Scientist: How does a nanobody grip a site that mixes greasy side chains with exposed backbone and positive charges? The target is an AlpA family transcriptional regulator from Nitrosomonadales.

Target sequence: MQSNLLQSVPAHGQQHQVIDYLITRKTVEKLSGLSRATIYRLIKAGKFPRPLSIGSGAVRWRQSDVVAWQQSLSATV

Starting nanobody: QLQLVESGGGLVQAGGSMRLSCAASRNIIDILMGWHRQAPGKQRELVARILGDRPDYADSVKGRFTISRDNTKNTVYLQMNSLKVEDTAVYYCAAFDLITMENYWGQGTQVTVSS

Here is the predicted structure of the unmutated complex.
């Protein structure tokens, strides 16, 4: 059970609970602008969110992780 | 090391168009490329940036400016249409290497829009 102290959430302005989609690499490419090769180079360098394994060698990304990564670029060029 | 060389600046009348180019010294596939500008007495501001094929623009230039890239030439372009006097500034090419997290800047090119 989550603590009832969660009443401290400011404004309780309910951002709608966003469904966190599991998205494919192709969708990550479209959302981020990155190629497959760049995505995996960045993952290897610790600079991009790692995917989740869903079995049989298939992987997916949480959409929220990719969006957070994009937002982290706001302090760059 | 990544070196950036801007070209294409100059004098243009208001309402006119101009295209800036930025040549990079190596491929730009993993690089967030952008253009900033600094008018006299003002802070440098982002104009446009592009990651892969995804551009972003400052509100002040949306619909008038277009950023694009040609990875085979390691070059980024800024097409500036419907130019206004307030677009007068030094325009800087900028790059952010997504792997190393390092920023790089060109020397700047002057754009002057006369009425």

Colleague: All structures and outcomes here are model predictions, so experiments might show something different. Numbering is sequential along each chain, with no antibody scheme. At the start, binder Leu51 and Leu98 rest against target Trp69, while binder Asp30 forms a salt bridge with target Arg41.

Scientist: Is R49F with R54Y, both in CDR2, an upgrade?

Colleague: No, a large predicted downgrade. Binder Arg49 hydrogen-bonds to the target backbone at Leu73 and Val77, and binder Arg54 does so at target Lys30 and Leu31. The aromatic pair has no reliable pose, perhaps because rings cannot reproduce arginine's array of hydrogen-bond donors.

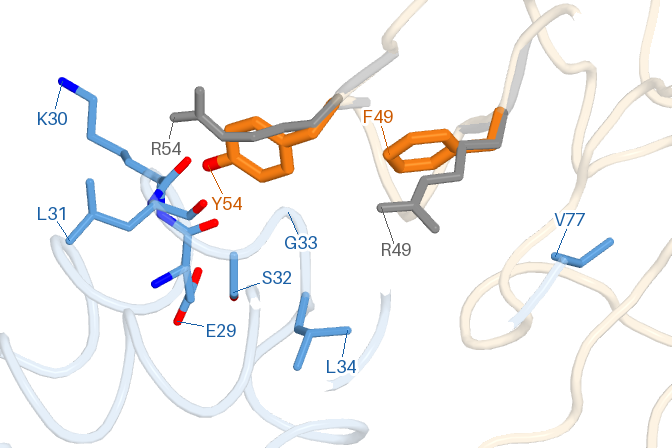
R49F and R54Y overlaid on the earlier pose near target Lys30, Leu31 and Val77, with old side chains gray, new ones orange and target residues blue. The close-ups each come from a single predicted structure, whose polar contacts are dashed; the description keeps to bonds found in a majority of the models.

Scientist: What's the binding verdict on L32F in CDR1 with R54V?

Colleague: Unfavorable: weaker predicted binding. Binder Leu32 only grazes target Thr76 and Val77, and valine's side chain cannot make the hydrogen bonds of binder Arg54. The variant's placement is uncertain, and neither change can be blamed alone.

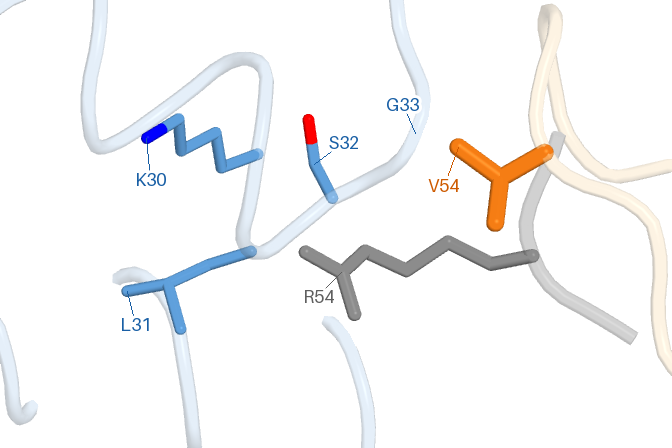
R54V beside target Lys30, Leu31, Ser32 and Gly33.

Scientist: Can you tell me whether F96H, in CDR3, damages the interface?

Colleague: No, it is predicted to benefit binding greatly, and becomes the running best. Phenylalanine lies against target Thr76 and Val77. Histidine keeps the Thr76 contact, and elsewhere binder Asp53 gains a backbone-to-backbone hydrogen bond with target Gly33. A smaller, more polar ring may sit more comfortably beside threonine.

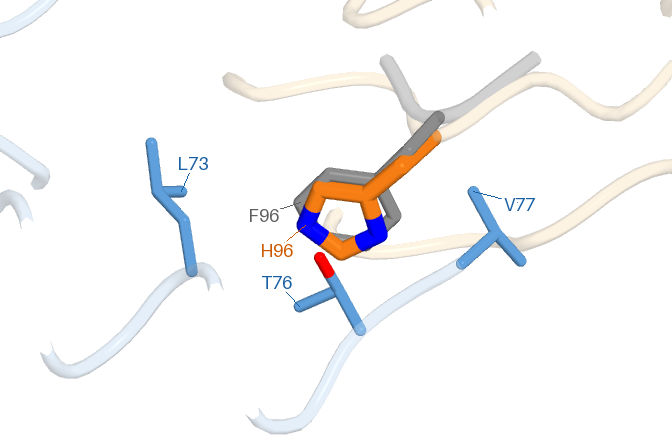
F96H beside target Leu73, Thr76 and Val77.

Scientist: Would R49Y make the binder better?

Colleague: Probably not; it looks far worse in the prediction. Binder Arg49 leans on target Leu73 as well as bonding to the backbone, and with tyrosine no dependable pose emerges. This change stands alone, which suggests that arginine's reach and donors matter here.

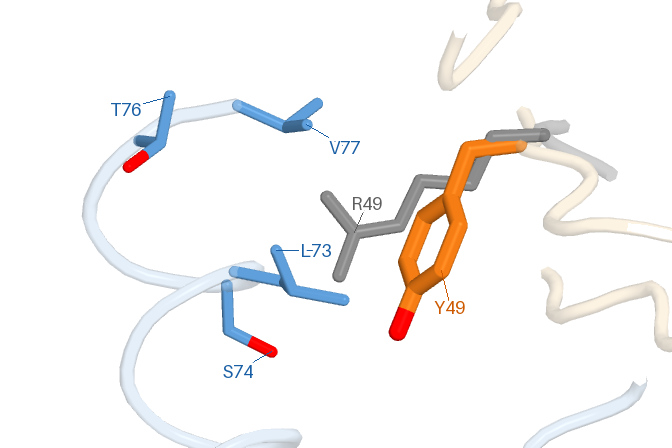
R49Y beside target Leu73, Ser74, Thr76 and Val77.

Scientist: Comment on whether R49H with L98D favors or disfavors binding.

Colleague: It strongly disfavors predicted binding, leaving no trustworthy pose. Histidine is probably too short for arginine's backbone bonds. Binder Leu98, in CDR3, nestles against target Leu42 and Trp69, where burying aspartate's charge would be costly. Either change could be responsible.

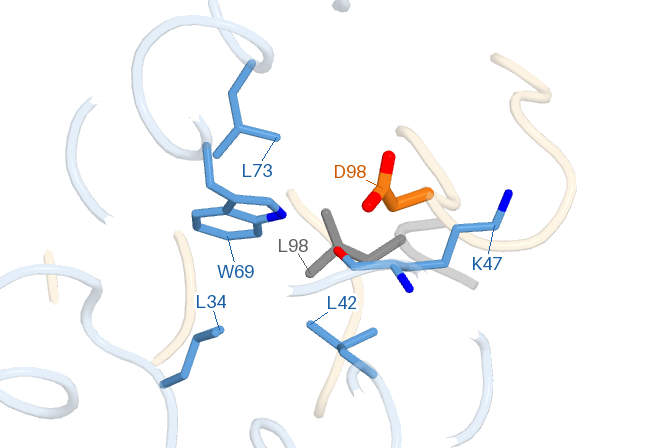
L98D overlaid on the earlier pose near target Leu34, Leu42 and Trp69.

Scientist: With I99L and M101W in CDR3, is binding tightened or loosened?

Colleague: Tightened, by the look of the prediction, and both join the running best. Binder residue 99 keeps target Leu42 and trades Ala45 for Arg41. Binder Met101 touches target Lys47, whereas tryptophan lies against target Leu73 and Thr76, plausibly covering more nonpolar surface. Binder Arg54 gains a bond to the backbone of target Lys30, while binder Asp53 loses its bond to target Gly33. This round cannot divide the credit.

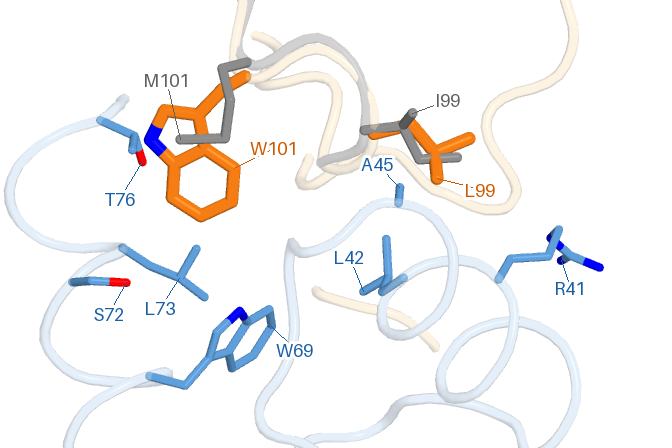
I99L and M101W among target Arg41, Leu42, Leu73 and Thr76.

Scientist: Is R49V with R54Q an upgrade?

Colleague: No, a steep computed downgrade. Both binder arginines bond to target backbone in the running best. Valine has no side-chain donor and glutamine has less reach, which may be why the variant cannot be placed with confidence.

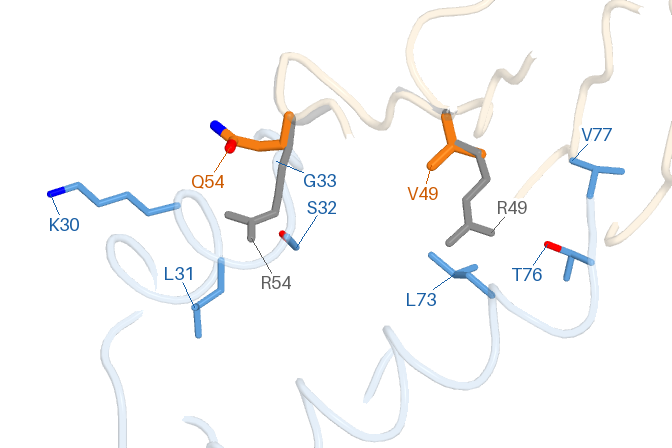
R49V and R54Q overlaid on the earlier pose near target Lys30, Leu31, Leu73 and Val77.

Scientist: What's the verdict on D53S in CDR2 with H96Y?

Colleague: Unfavorable: weaker binding is expected. Serine makes a backbone-to-backbone bond with target Gly33, which aspartate only brushes. Tyrosine contacts target Leu73 and Thr76, where histidine now contacts Thr76 and Val77. However, binder Trp101 loses both its partners, possibly displaced by tyrosine. Binder Leu99 also gives up target Arg41 while gaining a hydrogen bond with target Lys47.

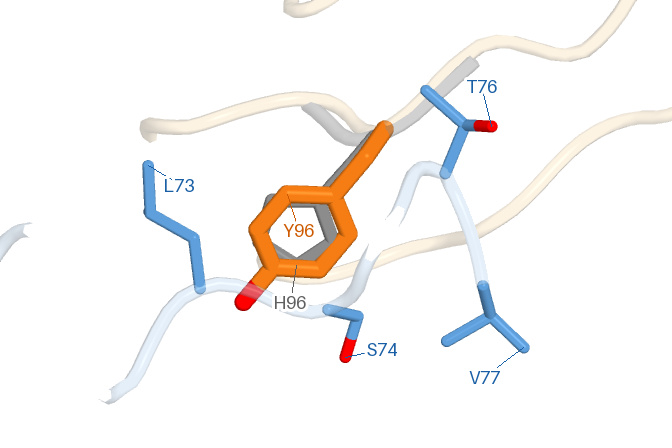
H96Y beside target Leu73, Ser74, Thr76 and Val77.

Scientist: Does H96Q damage the interface?

Colleague: Yes, predicted binding suffers badly. Histidine sits against target Thr76 and Val77, but glutamine yields no convincing pose. Polarity alone seems insufficient, so the compact ring may matter.

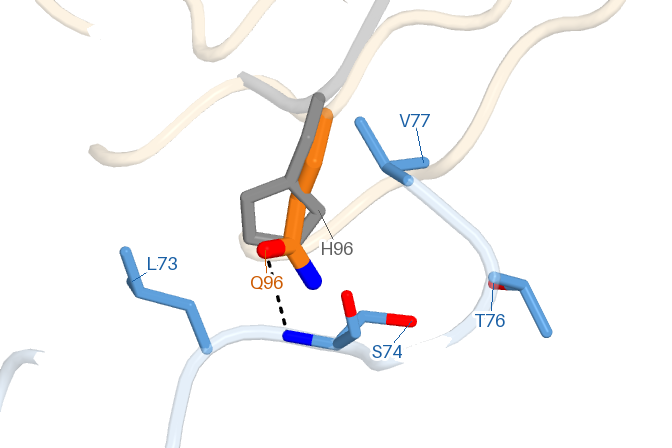
H96Q beside target Leu73, Ser74, Thr76 and Val77.

Scientist: Would W101A make the binder better?

Colleague: Probably not; it is modelled as much worse. Tryptophan's packing against target Leu73 and Thr76 gives way to a faint touch on Lys47. Binder Arg49 and Arg54 also lose bonds to target Val77 and Lys30, respectively, so the large ring may steady the wider interface.

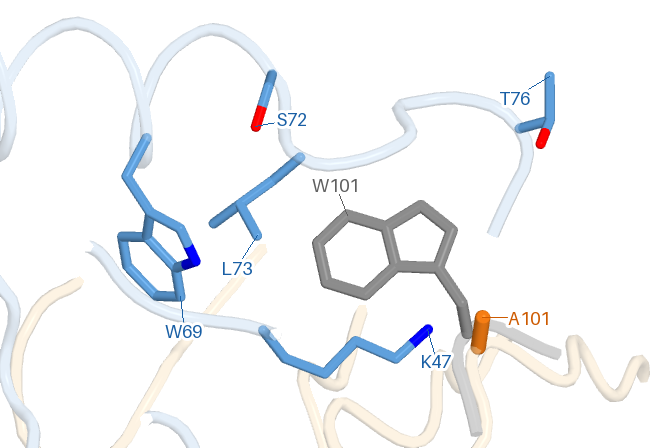
W101A among target Lys47, Trp69, Leu73 and Thr76.

Scientist: Does W101L favor or disfavor binding?

Colleague: It disfavors predicted binding, though less than alanine. Leucine settles against target Lys47, as methionine does, instead of Leu73 and Thr76. Being hydrophobic is apparently no substitute for tryptophan's breadth.

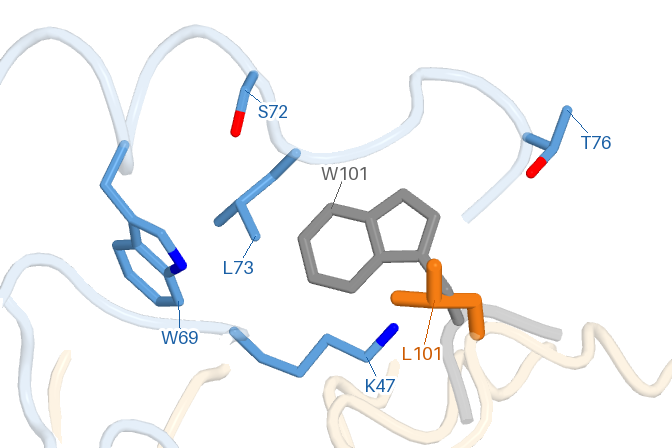
W101L among target Lys47, Trp69, Leu73 and Thr76.

Scientist: With I29D in CDR1 and G52N in CDR2, is binding tightened or loosened?

Colleague: Loosened a great deal, going by the prediction. Binder Ile29 skims target Thr38 and Arg41, and aspartate skims only Thr38. Asparagine turns glycine's slight contact with target Gly33 into a hydrogen bond, but binder Leu51 leaves target Trp69 and picks up Gly33. The lost hydrophobic packing may outweigh the new bond, though neither change is isolated.

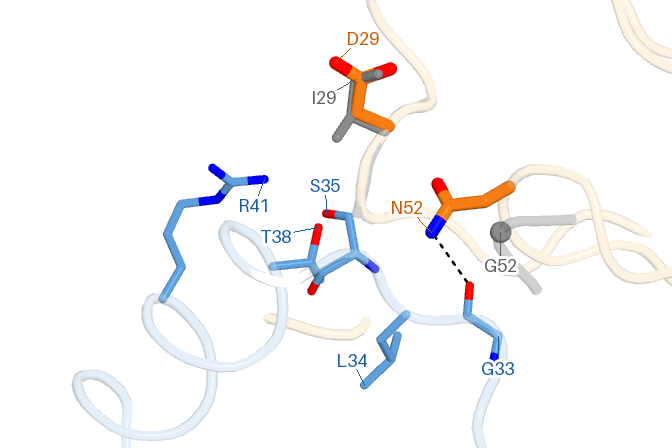
I29D and G52N near target Gly33, Leu34, Thr38 and Arg41.

Scientist: Is H96R an upgrade?

Colleague: No, a major predicted downgrade. Arginine keeps histidine's packing on target Thr76, though not Val77, and hydrogen-bonds to target Thr76 and the Ser72 backbone. Yet binder Arg49 loses its backbone bonds, and binder Ala94 loses target Val77. The long, charged newcomer seems to gain bonds at its neighbors' expense.

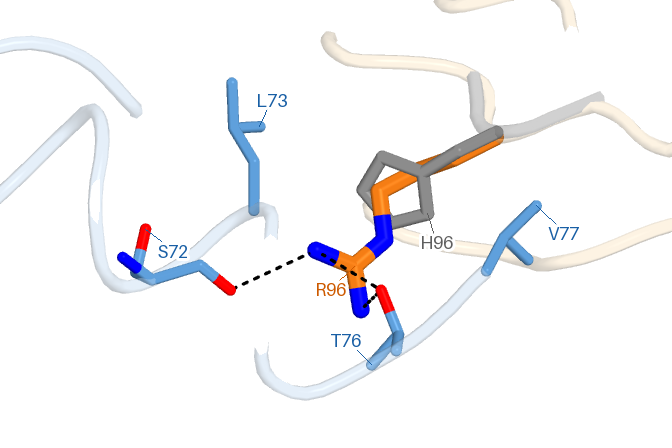
H96R beside target Ser72, Leu73, Thr76 and Val77.

Scientist: What's the binding verdict on D53T?

Colleague: Favorable: stronger predicted binding, so it joins the running best. Aspartate hardly reaches target Gly33, whereas threonine bonds to that glycine's backbone through both its own backbone and its side chain. A short hydroxyl-bearing residue plausibly suits the accessible main chain around a glycine.

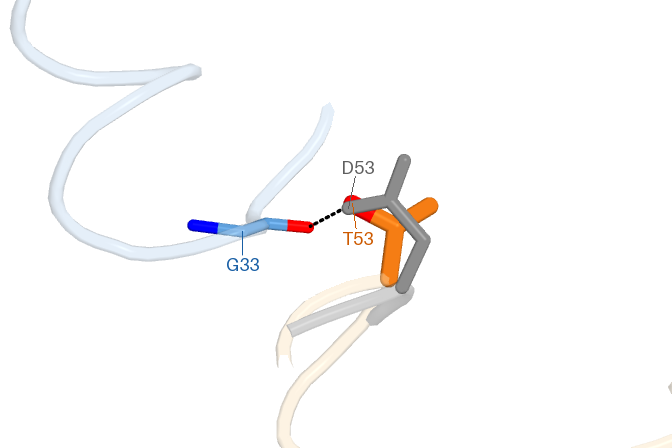
D53T beside target Gly33.

Scientist: Can you tell me whether R49V with L98Y damages the interface?

Colleague: Yes, binding is expected to suffer severely, and the pose is unresolved. Valine cannot replace arginine's bonds to target Leu73 and Val77, and tyrosine may be too bulky where leucine meets target Leu42 and Trp69. Their separate costs are unknown.

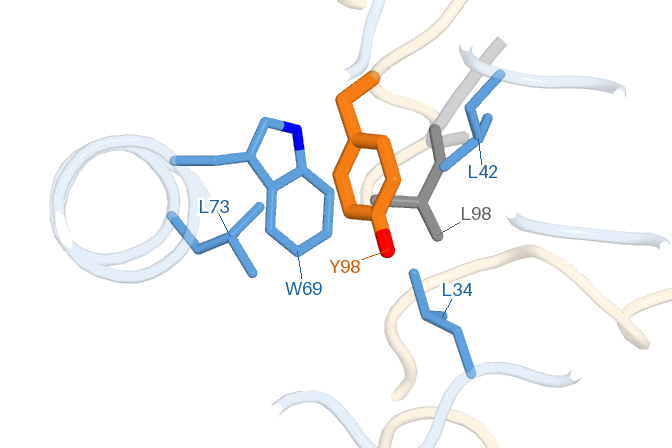
L98Y overlaid on the earlier pose near target Leu34, Leu42, Trp69 and Leu73.

Scientist: Would A95M, in CDR3, make the binder better?

Colleague: Probably not; the prediction is far worse. Alanine and methionine both make only glancing contact with target Val77. Binder Thr53 loses its side-chain bond to target Gly33, but the contacts do not readily explain so large a drop.

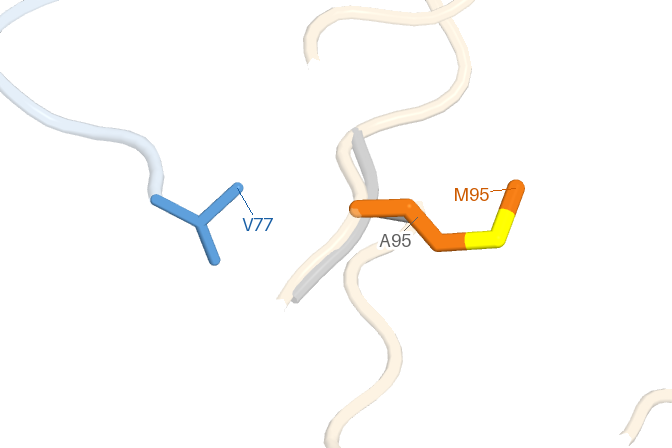
A95M beside target Val77.

Scientist: Comment on whether R54L with L98T favors or disfavors binding.

Colleague: It heavily disfavors modelled binding, with no credible pose. Binder Arg54 now rests on target Ser32, and binder Leu98 on target Leu42 and Trp69. Smaller, polar threonine may cover that greasy patch poorly, although losing arginine could also contribute.

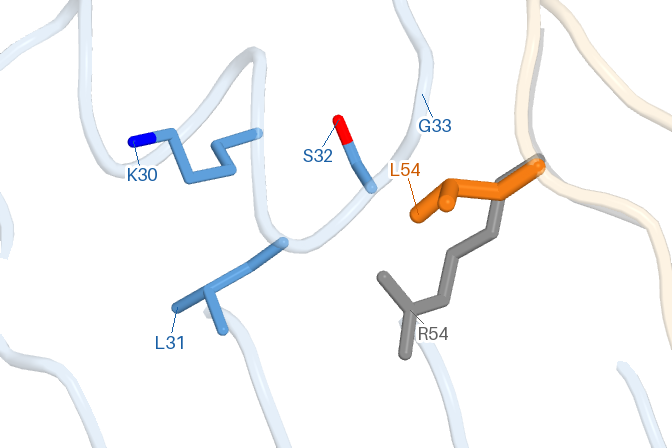
R54L overlaid on the earlier pose near target Lys30, Leu31, Ser32 and Gly33.

Scientist: Which design comes out best overall?

Colleague: The one carrying D53T, F96H, I99L and M101W. It ranks far above the start, with a confidently predicted interface.

Final sequence: QLQLVESGGGLVQAGGSMRLSCAASRNIIDILMGWHRQAPGKQRELVARILGTRPDYADSVKGRFTISRDNTKNTVYLQMNSLKVEDTAVYYCAAHDLLTWENYWGQGTQVTVSS

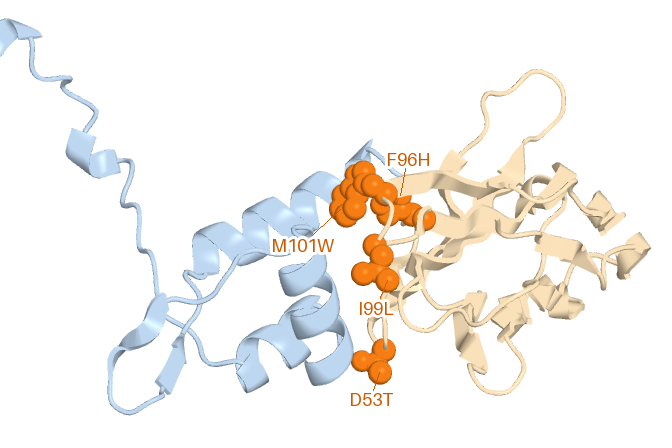
The whole final complex, with the target pale blue, the binder pale orange and side chains that differ from the start as orange spheres.

Scientist: So what does this target want from a binder?

Colleague: The predictions favor a close grip on the target's C-terminal stretch, from Leu73 to Val77. On the binder, that means a long hydrogen-bond donor at Arg49, a compact polar ring at His96 and a broad aromatic at Trp101. Along the target's Gly33 loop, they favor the small hydroxyl-bearing side chain of binder Thr53. Single changes support each of these preferences.

The best design also keeps binder Leu51, Leu98 and Leu99 on the hydrophobic surface formed by target Leu34, Leu42 and Trp69, and acidic binder Asp30 opposite target Arg41. Binder Arg54 stays beside target Ser32. The evidence for these is less direct, since none is changed alone.

The predictions argue against replacing binder Arg49, shrinking Trp101, putting methionine in place of Ala95, or exchanging His96 for a flexible polar chain. They also disfavor new hydrogen bonds that come at the cost of existing packing or of the backbone bonds made by binder Arg49.